Scientist: Our starting design is a 71-residue minibinder against a uracil-DNA glycosylase-like domain-containing protein. How does it sit on the target?

Target sequence: MEITELTALKQQYKPERIQLLFIADGRPVNNKYFYLKNSNMYKAVKAAFTQVFGEFNNDEEFLQFFKEMGCYFENLSAAPIKNLPPPEQKAERTKGVQPLAERIAEHQPRLVIISLKVIEKYAREAISLSGVSTIENVVVTPFPVKSLTNVNNCINGIVAALRSIDWGI

Starting design: LRKIGDDEDDNPFLDELHARFAGNAEYQAALDEIPEDAPRDEYRRRLREIARRFVGAEEGERLFRRYFREA

Backbone model:
Amino acid sequence: MEITELTALKQQYKPERIQLLFIADGRPVNNKYFYLKNSNMYKAVKAAFTQVFGEFNNDEEFLQFFKEMGCYFENLSAAPIKNLPPPEQKAERTKGVQPLAERIAEHQPRLVIISLKVIEKYAREAISLSGVSTIENVVVTPFPVKSLTNVNNCINGIVAALRSIDWGI
Amino acid sequence: LRKIGDDEDDNPFLDELHARFAGNAEYQAALDEIPEDAPRDEYRRRLREIARRFVGAEEGERLFRRYFREA
């Protein structure tokens, strides 16, 4: 999928007011993306929302609910990261900190979920640089791949985060 | 060599192992030993060893090569 198509897709699901911000690592590759409803992160997030809010009839119903609740994804890096050597991964993640801080400052979220342990320090630096005072909680999860433990810890971390604020439901 | 997904979001080899062994505690423990930030080559190598251990050395190797047709 071209970058302009991904930008349009992401914009389609952007809430008017962002309450919960998920921070992912880098630009999607291999046509896997949360907003394409086909990533492991998507499956984990949907599972967590299902546990807290109940079953959804289909994926589109879930994504509309996700949007309406004020939930949104941002990437730390504008570039793909997964296949870079470690020094280049560090450089791309570092480069992403200031632009992410600017987006956090714009969004003014109440809750942040950092979706990989390896990006935690970069995401927390972006939060600090943003200067926002709206964030009530920051949750870090493992990425929901590789093992059932990672998947369960990701889902359980998101469930706990969702239950930490009053959605008025 | 045809690109078959081998990253964290698209790994059909791992999907096949999960289909066989997801309920096996020793299998899950072996996966948990792989560092979250393991480089792609290290991750692939560790999955190859897990396949050999849980499927059997010859069949696990054959399964690995079905998805990763390098050399």

Colleague: It has no reliably predicted pose. Every structure and binding outcome we discuss comes from computation rather than experiment. We compare each variant with the parent sequence, meaning the best design so far.

Scientist: Is the binder double mutation P12→E and E36→D a gain-of-affinity change?

Colleague: No, it reduces predicted affinity. It replaces a rigid proline in helix 1 and shortens an acidic loop residue. Neither design docks convincingly, so contacts offer no explanation, and we can't yet separate the two mutations.

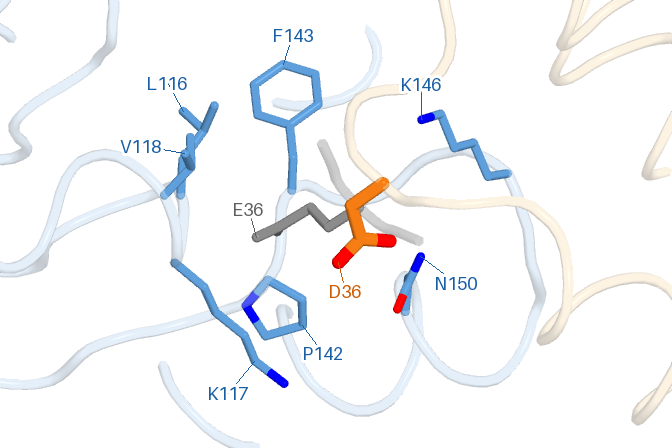
E36→D, with the old side chain gray, the new one orange, and target residues including F143, K146 and N150 blue. Throughout, dashed lines are the polar contacts of just the one model drawn; the discussion ignores those that don't recur across predictions.

Scientist: True or false: E8→P would boost the binder's affinity for the target.

Colleague: False; predicted affinity stays about level. Proline removes a charge and restricts the backbone in the loop before helix 1, but the placement remains uncertain. The parent sequence stays.

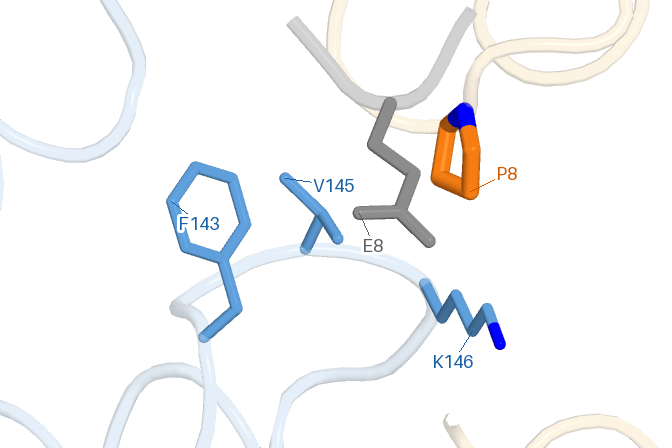
E8→P with target F143, V145 and K146.

Scientist: How is the thermodynamic favourability of binding affected by E8→N?

Colleague: It is essentially unaffected in the prediction. A shorter, neutral amide in that loop leaves the pose unresolved too, so we don't adopt it.

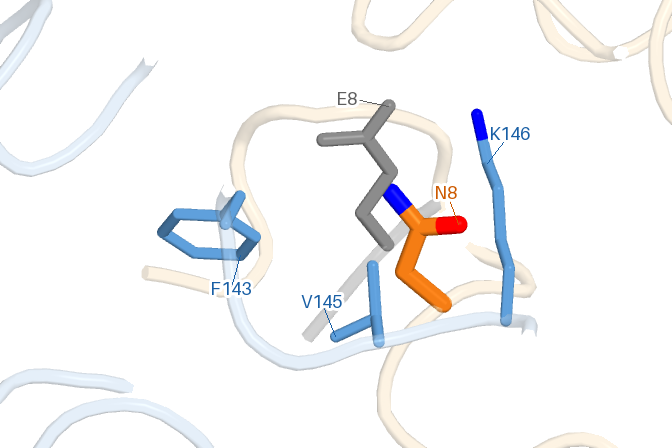
E8→N with target F143, V145 and K146.

Scientist: Would D32→H with A38→Q likely compromise the binder's hold on the target?

Colleague: Yes, the modelled hold weakens. Helix 2 trades an acid for an imidazole ring, and the following loop gains a longer polar side chain. With no dependable pose before or after, I can't assign the loss to either.

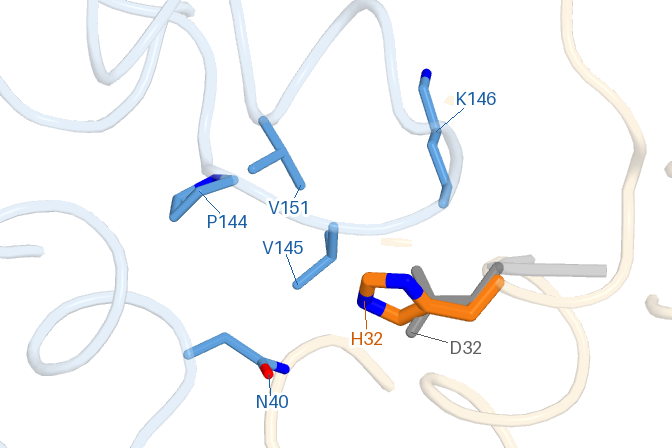
D32→H, with the old binder laid onto the new pose, near target V145, K146 and V151.

Scientist: Does F68→Y improve binding, or is it a liability?

Colleague: Neither; it's predicted to be about neutral. It adds a hydroxyl to a ring in the binder's C-terminal tail, and no clear binding mode emerges. We leave it out.

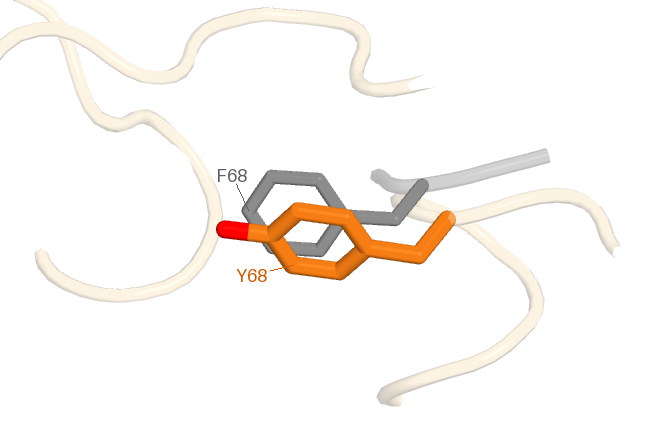
F68→Y, with no target residue close enough to be drawn.

Scientist: Would the binder bind better or worse after E36→R?

Colleague: Worse, according to the prediction. This reverses the charge in the loop between helices 2 and 3, but there are still no trustworthy contacts to explain the drop.

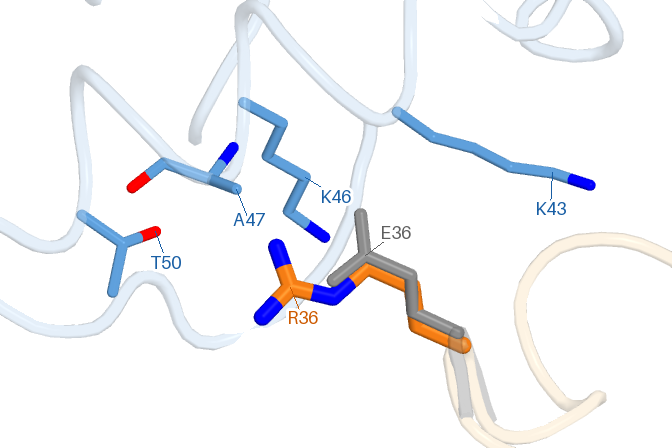
E36→R, with the old binder laid onto the new pose, near target K43, K46, A47 and T50.

Scientist: Is E36→Q a gain-of-affinity mutation?

Colleague: No, predicted affinity falls. Glutamine keeps glutamate's length without its charge, and the pose stays uncertain. Together with the arginine result, that hints at a preference for an acid here. The starting design remains the parent sequence.

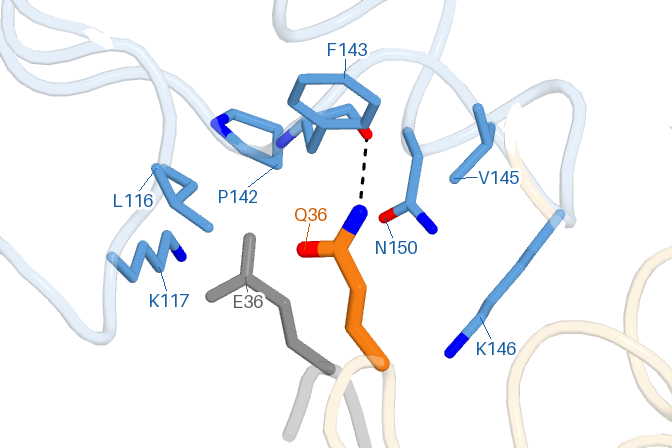
E36→Q with target F143, V145, K146 and N150.

Scientist: True or false: E36→D on its own would boost affinity.

Colleague: True, predicted affinity goes up dramatically, and this becomes the parent sequence. The binder now takes a defined position, with D36 forming a salt bridge to target K146 and a hydrogen bond to target N150. Aspartate is one methylene shorter than glutamate and less flexible, which probably places its carboxylate where it can serve both partners. Since the first variant also had D36, its P12→E apparently cancelled the benefit.

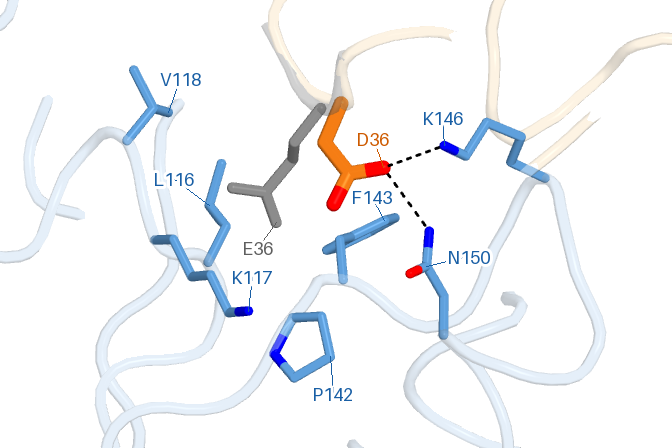
E36→D with target F143, K146 and N150.

Scientist: How does the favourability of binding respond to D36→Q with R40→H?

Colleague: It goes down steeply in the model, and the pose dissolves. In the parent sequence, D36 engages target K146 and N150, while binder R40, in helix 3, hydrogen-bonds to target N83. Glutamine can't form a salt bridge, and histidine lacks arginine's reach. Q36 already fared poorly with R40 intact, so it could account for the loss without help from the histidine.

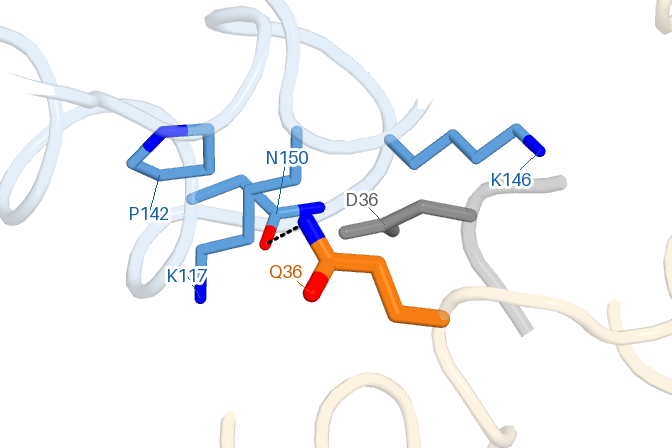
D36→Q with target K117, P142, K146 and N150.

Scientist: Would D32→Q likely compromise the hold?

Colleague: Yes, severely, as modelled. From helix 2, the binder's D32 hydrogen-bonds to target S147 and T149, and with glutamine no convincing pose remains. A short carboxylate is a good acceptor for serine and threonine, and a longer, neutral amide probably can't reproduce that arrangement.

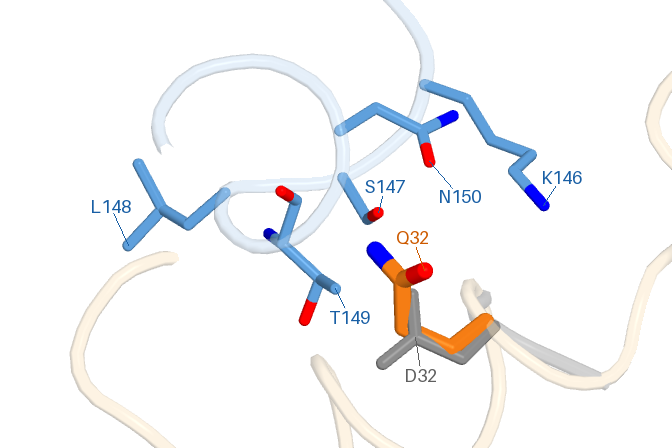
D32→Q, with the variant laid onto the earlier design's pose, near target S147, L148 and T149.

Scientist: With D36 in place, does E8→P improve binding, or is it a liability?

Colleague: It improves predicted binding, and we carry it forward. Both glutamate and proline rest against target V145, so the visible differences lie next door. Binder D9 gains a salt bridge to target K82 and packing against V145, while giving up a hydrogen bond to the backbone of target N40. Binder D10 stops packing against target K32. Proline may stiffen the loop in a shape that presents D9 well. The same mutation was neutral earlier, perhaps because there was no settled interface to refine.

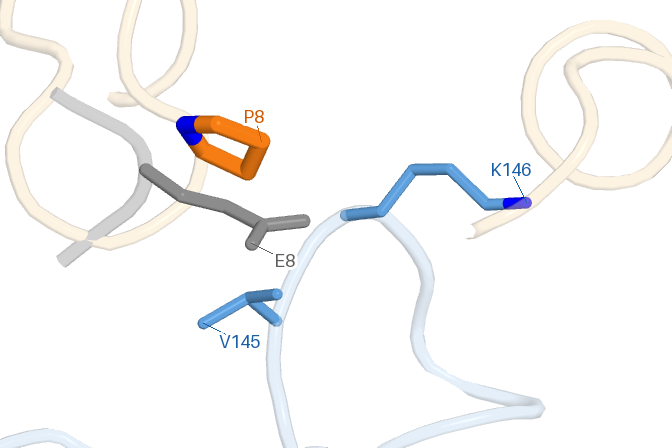
E8→P with target V145 and K146.

Scientist: Would the binder bind better or worse after D7→Q and H18→D?

Colleague: Much worse in the prediction, with no reliable docking left. In the parent sequence, the loop residue D7 packs against target K82 and forms a salt bridge with it, and H18 in helix 1 hydrogen-bonds to the backbone of target K146. Glutamine removes the charge pairing, and aspartate is a poor mimic of a histidine ring. Either or both could be responsible.

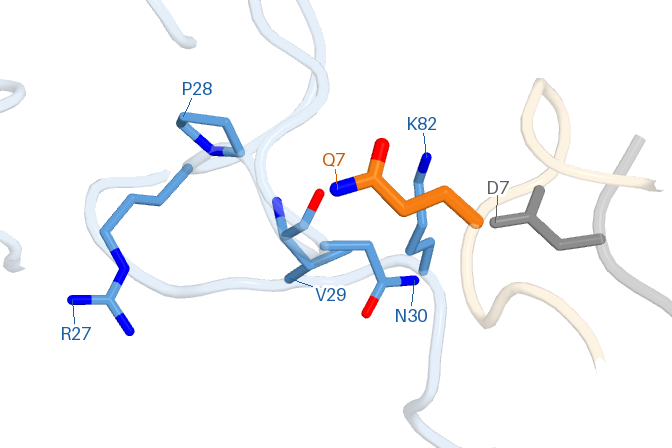
D7→Q, with the variant laid onto the earlier design's pose, near target R27, N30 and K82.

Scientist: Is R40→F a gain-of-affinity mutation?

Colleague: No, it greatly reduces predicted affinity. The binder's R40 hydrogen-bonds to target N83 and the backbone of K82, whereas phenylalanine has no side-chain donor and makes no lasting contact. The acidic loop changes too: D7 picks up packing against target N30, but D9 loses its packing on target V145 and D10 its hydrogen bond to N30. I infer that the arginine helps secure this side of the interface.

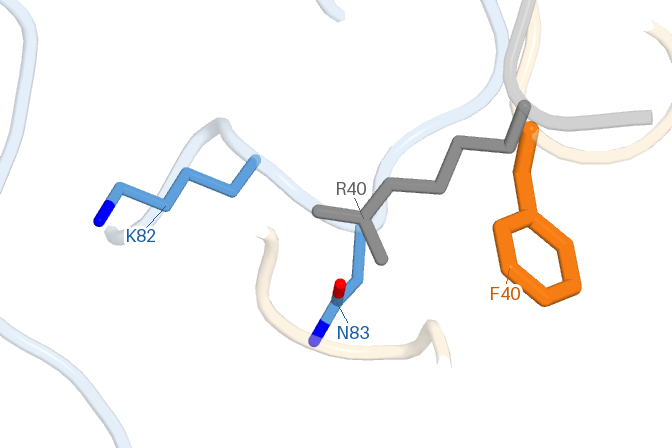
R40→F with target K82 and N83.

Scientist: True or false: L14→Q with V55→A would boost affinity.

Colleague: True, predicted affinity goes up, and both enter the parent sequence. Position 14, in helix 1, only grazes target K146 as either leucine or glutamine. Position 55, in helix 3, has no persistent target contact before or after. The contacts don't explain the gain. Subtle repacking of the helices is possible, but neither mutation can take the credit individually.

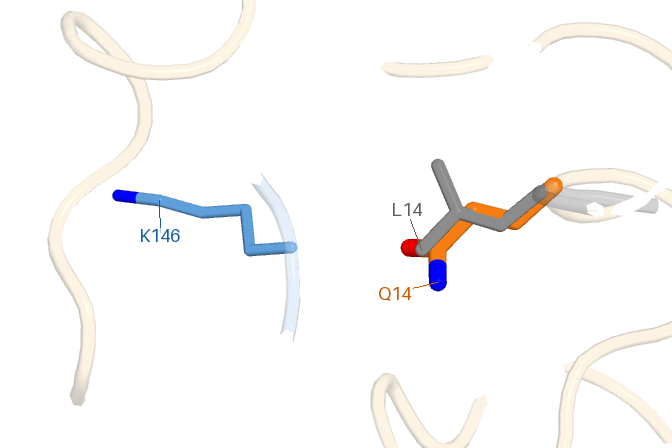
L14→Q with target K146.

Scientist: How is the favourability of binding affected by D36→Q alone?

Colleague: It drops sharply in the prediction. The salt bridge to target K146 and the hydrogen bond to N150 disappear along with the defined pose, despite the gains made elsewhere. Glutamate has the charge, glutamine can hydrogen-bond, and arginine has reach, yet none matches aspartate. The site seems to need both negative charge and short length.

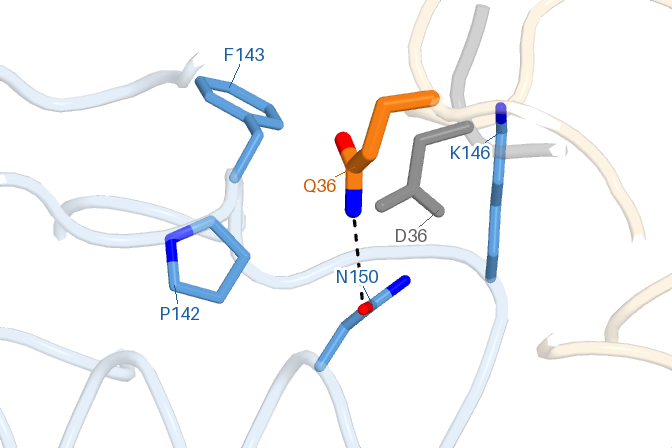
D36→Q with target F143, K146 and N150.

Scientist: Would Q28→F likely compromise the hold?

Colleague: Yes, the expected hold is far weaker, and the placement becomes uncertain. Q28, in helix 2, packs against target L148 and hydrogen-bonds to its backbone. An aromatic ring might look like a good partner for leucine, but it can't make that hydrogen bond and may be too bulky.

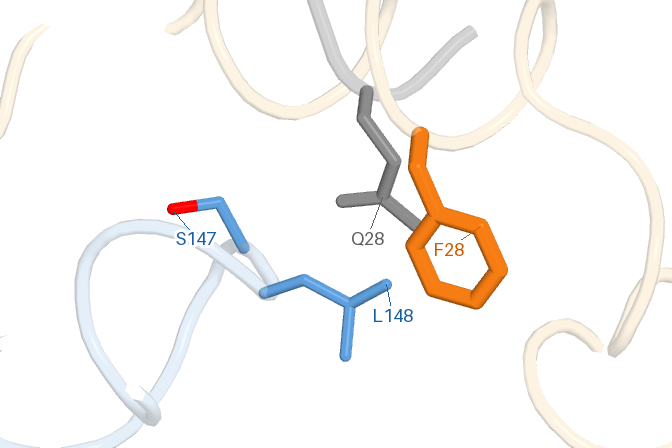
Q28→F with target S147 and L148.

Scientist: Does D9→P with D10→E improve binding, or is it a liability?

Colleague: It's a major predicted liability, leaving no dependable pose. In the current parent sequence, D9 hydrogen-bonds to target N40, forms a salt bridge with K82, and packs against F143 and V145. Binder D10 hydrogen-bonds to target N30. Proline removes D9's carboxylate and could distort the loop, while glutamate moves D10's acid farther out. We can't tell how much each contributes.

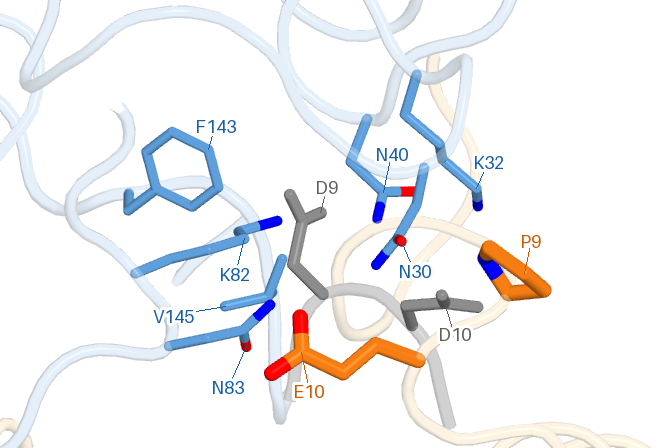
D9→P and D10→E, with the variant laid onto the earlier design's pose, near target N30, N40, K82, F143 and V145.

Scientist: Would the binder bind better or worse after L31→Y?

Colleague: Far worse, the model suggests, and it no longer docks convincingly. L31, in helix 2, packs against target K146 and S147, and its backbone hydrogen-bonds to K146. Tyrosine has the same backbone atoms, so the likely problem is its larger ring crowding the contact or disturbing the helix.

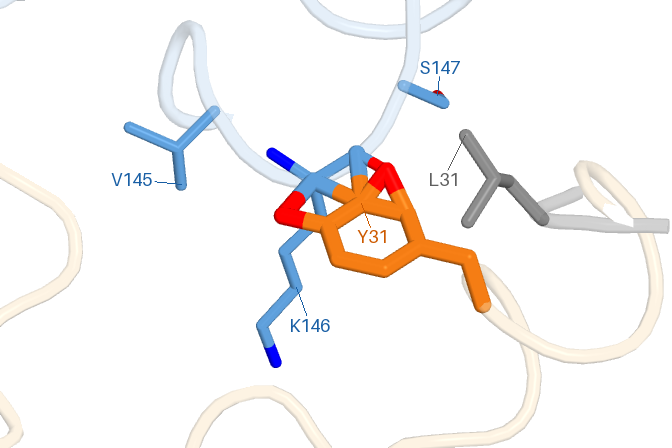
L31→Y with target V145, K146 and S147.

Scientist: Which design comes out best overall?

Colleague: The one carrying E8→P, L14→Q, E36→D and V55→A. It has a confidently modelled interface and is predicted to bind far better than the start.

Final design: LRKIGDDPDDNPFQDELHARFAGNAEYQAALDEIPDDAPRDEYRRRLREIARRFAGAEEGERLFRRYFREA

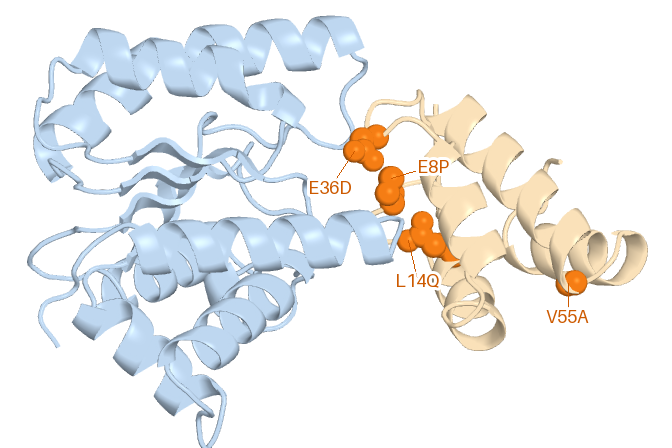
The final complex, with the target pale blue, the binder pale orange, and side chains that differ from the start as orange spheres.

Scientist: So what does this target want from a binder?

Colleague: The predictions favor a binder that surrounds target K146. A short acid at binder position 36 pairs with that lysine and hydrogen-bonds to target N150. The backbones of binder L31 and I34 also hydrogen-bond to K146, L31 and Y43 pack against it, and H18 bonds to its backbone. Alongside, helix 2 offers aspartate at 32 for target S147 and T149, and glutamine at 28 for target L148.

Around target K82, the predictions favor an acidic loop. Binder D7 and D9 pair with that lysine, D9 and D10 reach target N40 and N30, and P8 rests on target V145. A long hydrogen-bond donor, binder R40, engages target N83 and the K82 backbone. Q14 and A55 are favored as a pair, for unclear reasons.

The predictions argue against lengthening or neutralizing D36, replacing D32 with glutamine, and putting the tested aromatic rings at binder positions 28, 31 and 40. They also favor keeping P12 and, on evidence from paired mutations only, D7, D9, D10 and H18.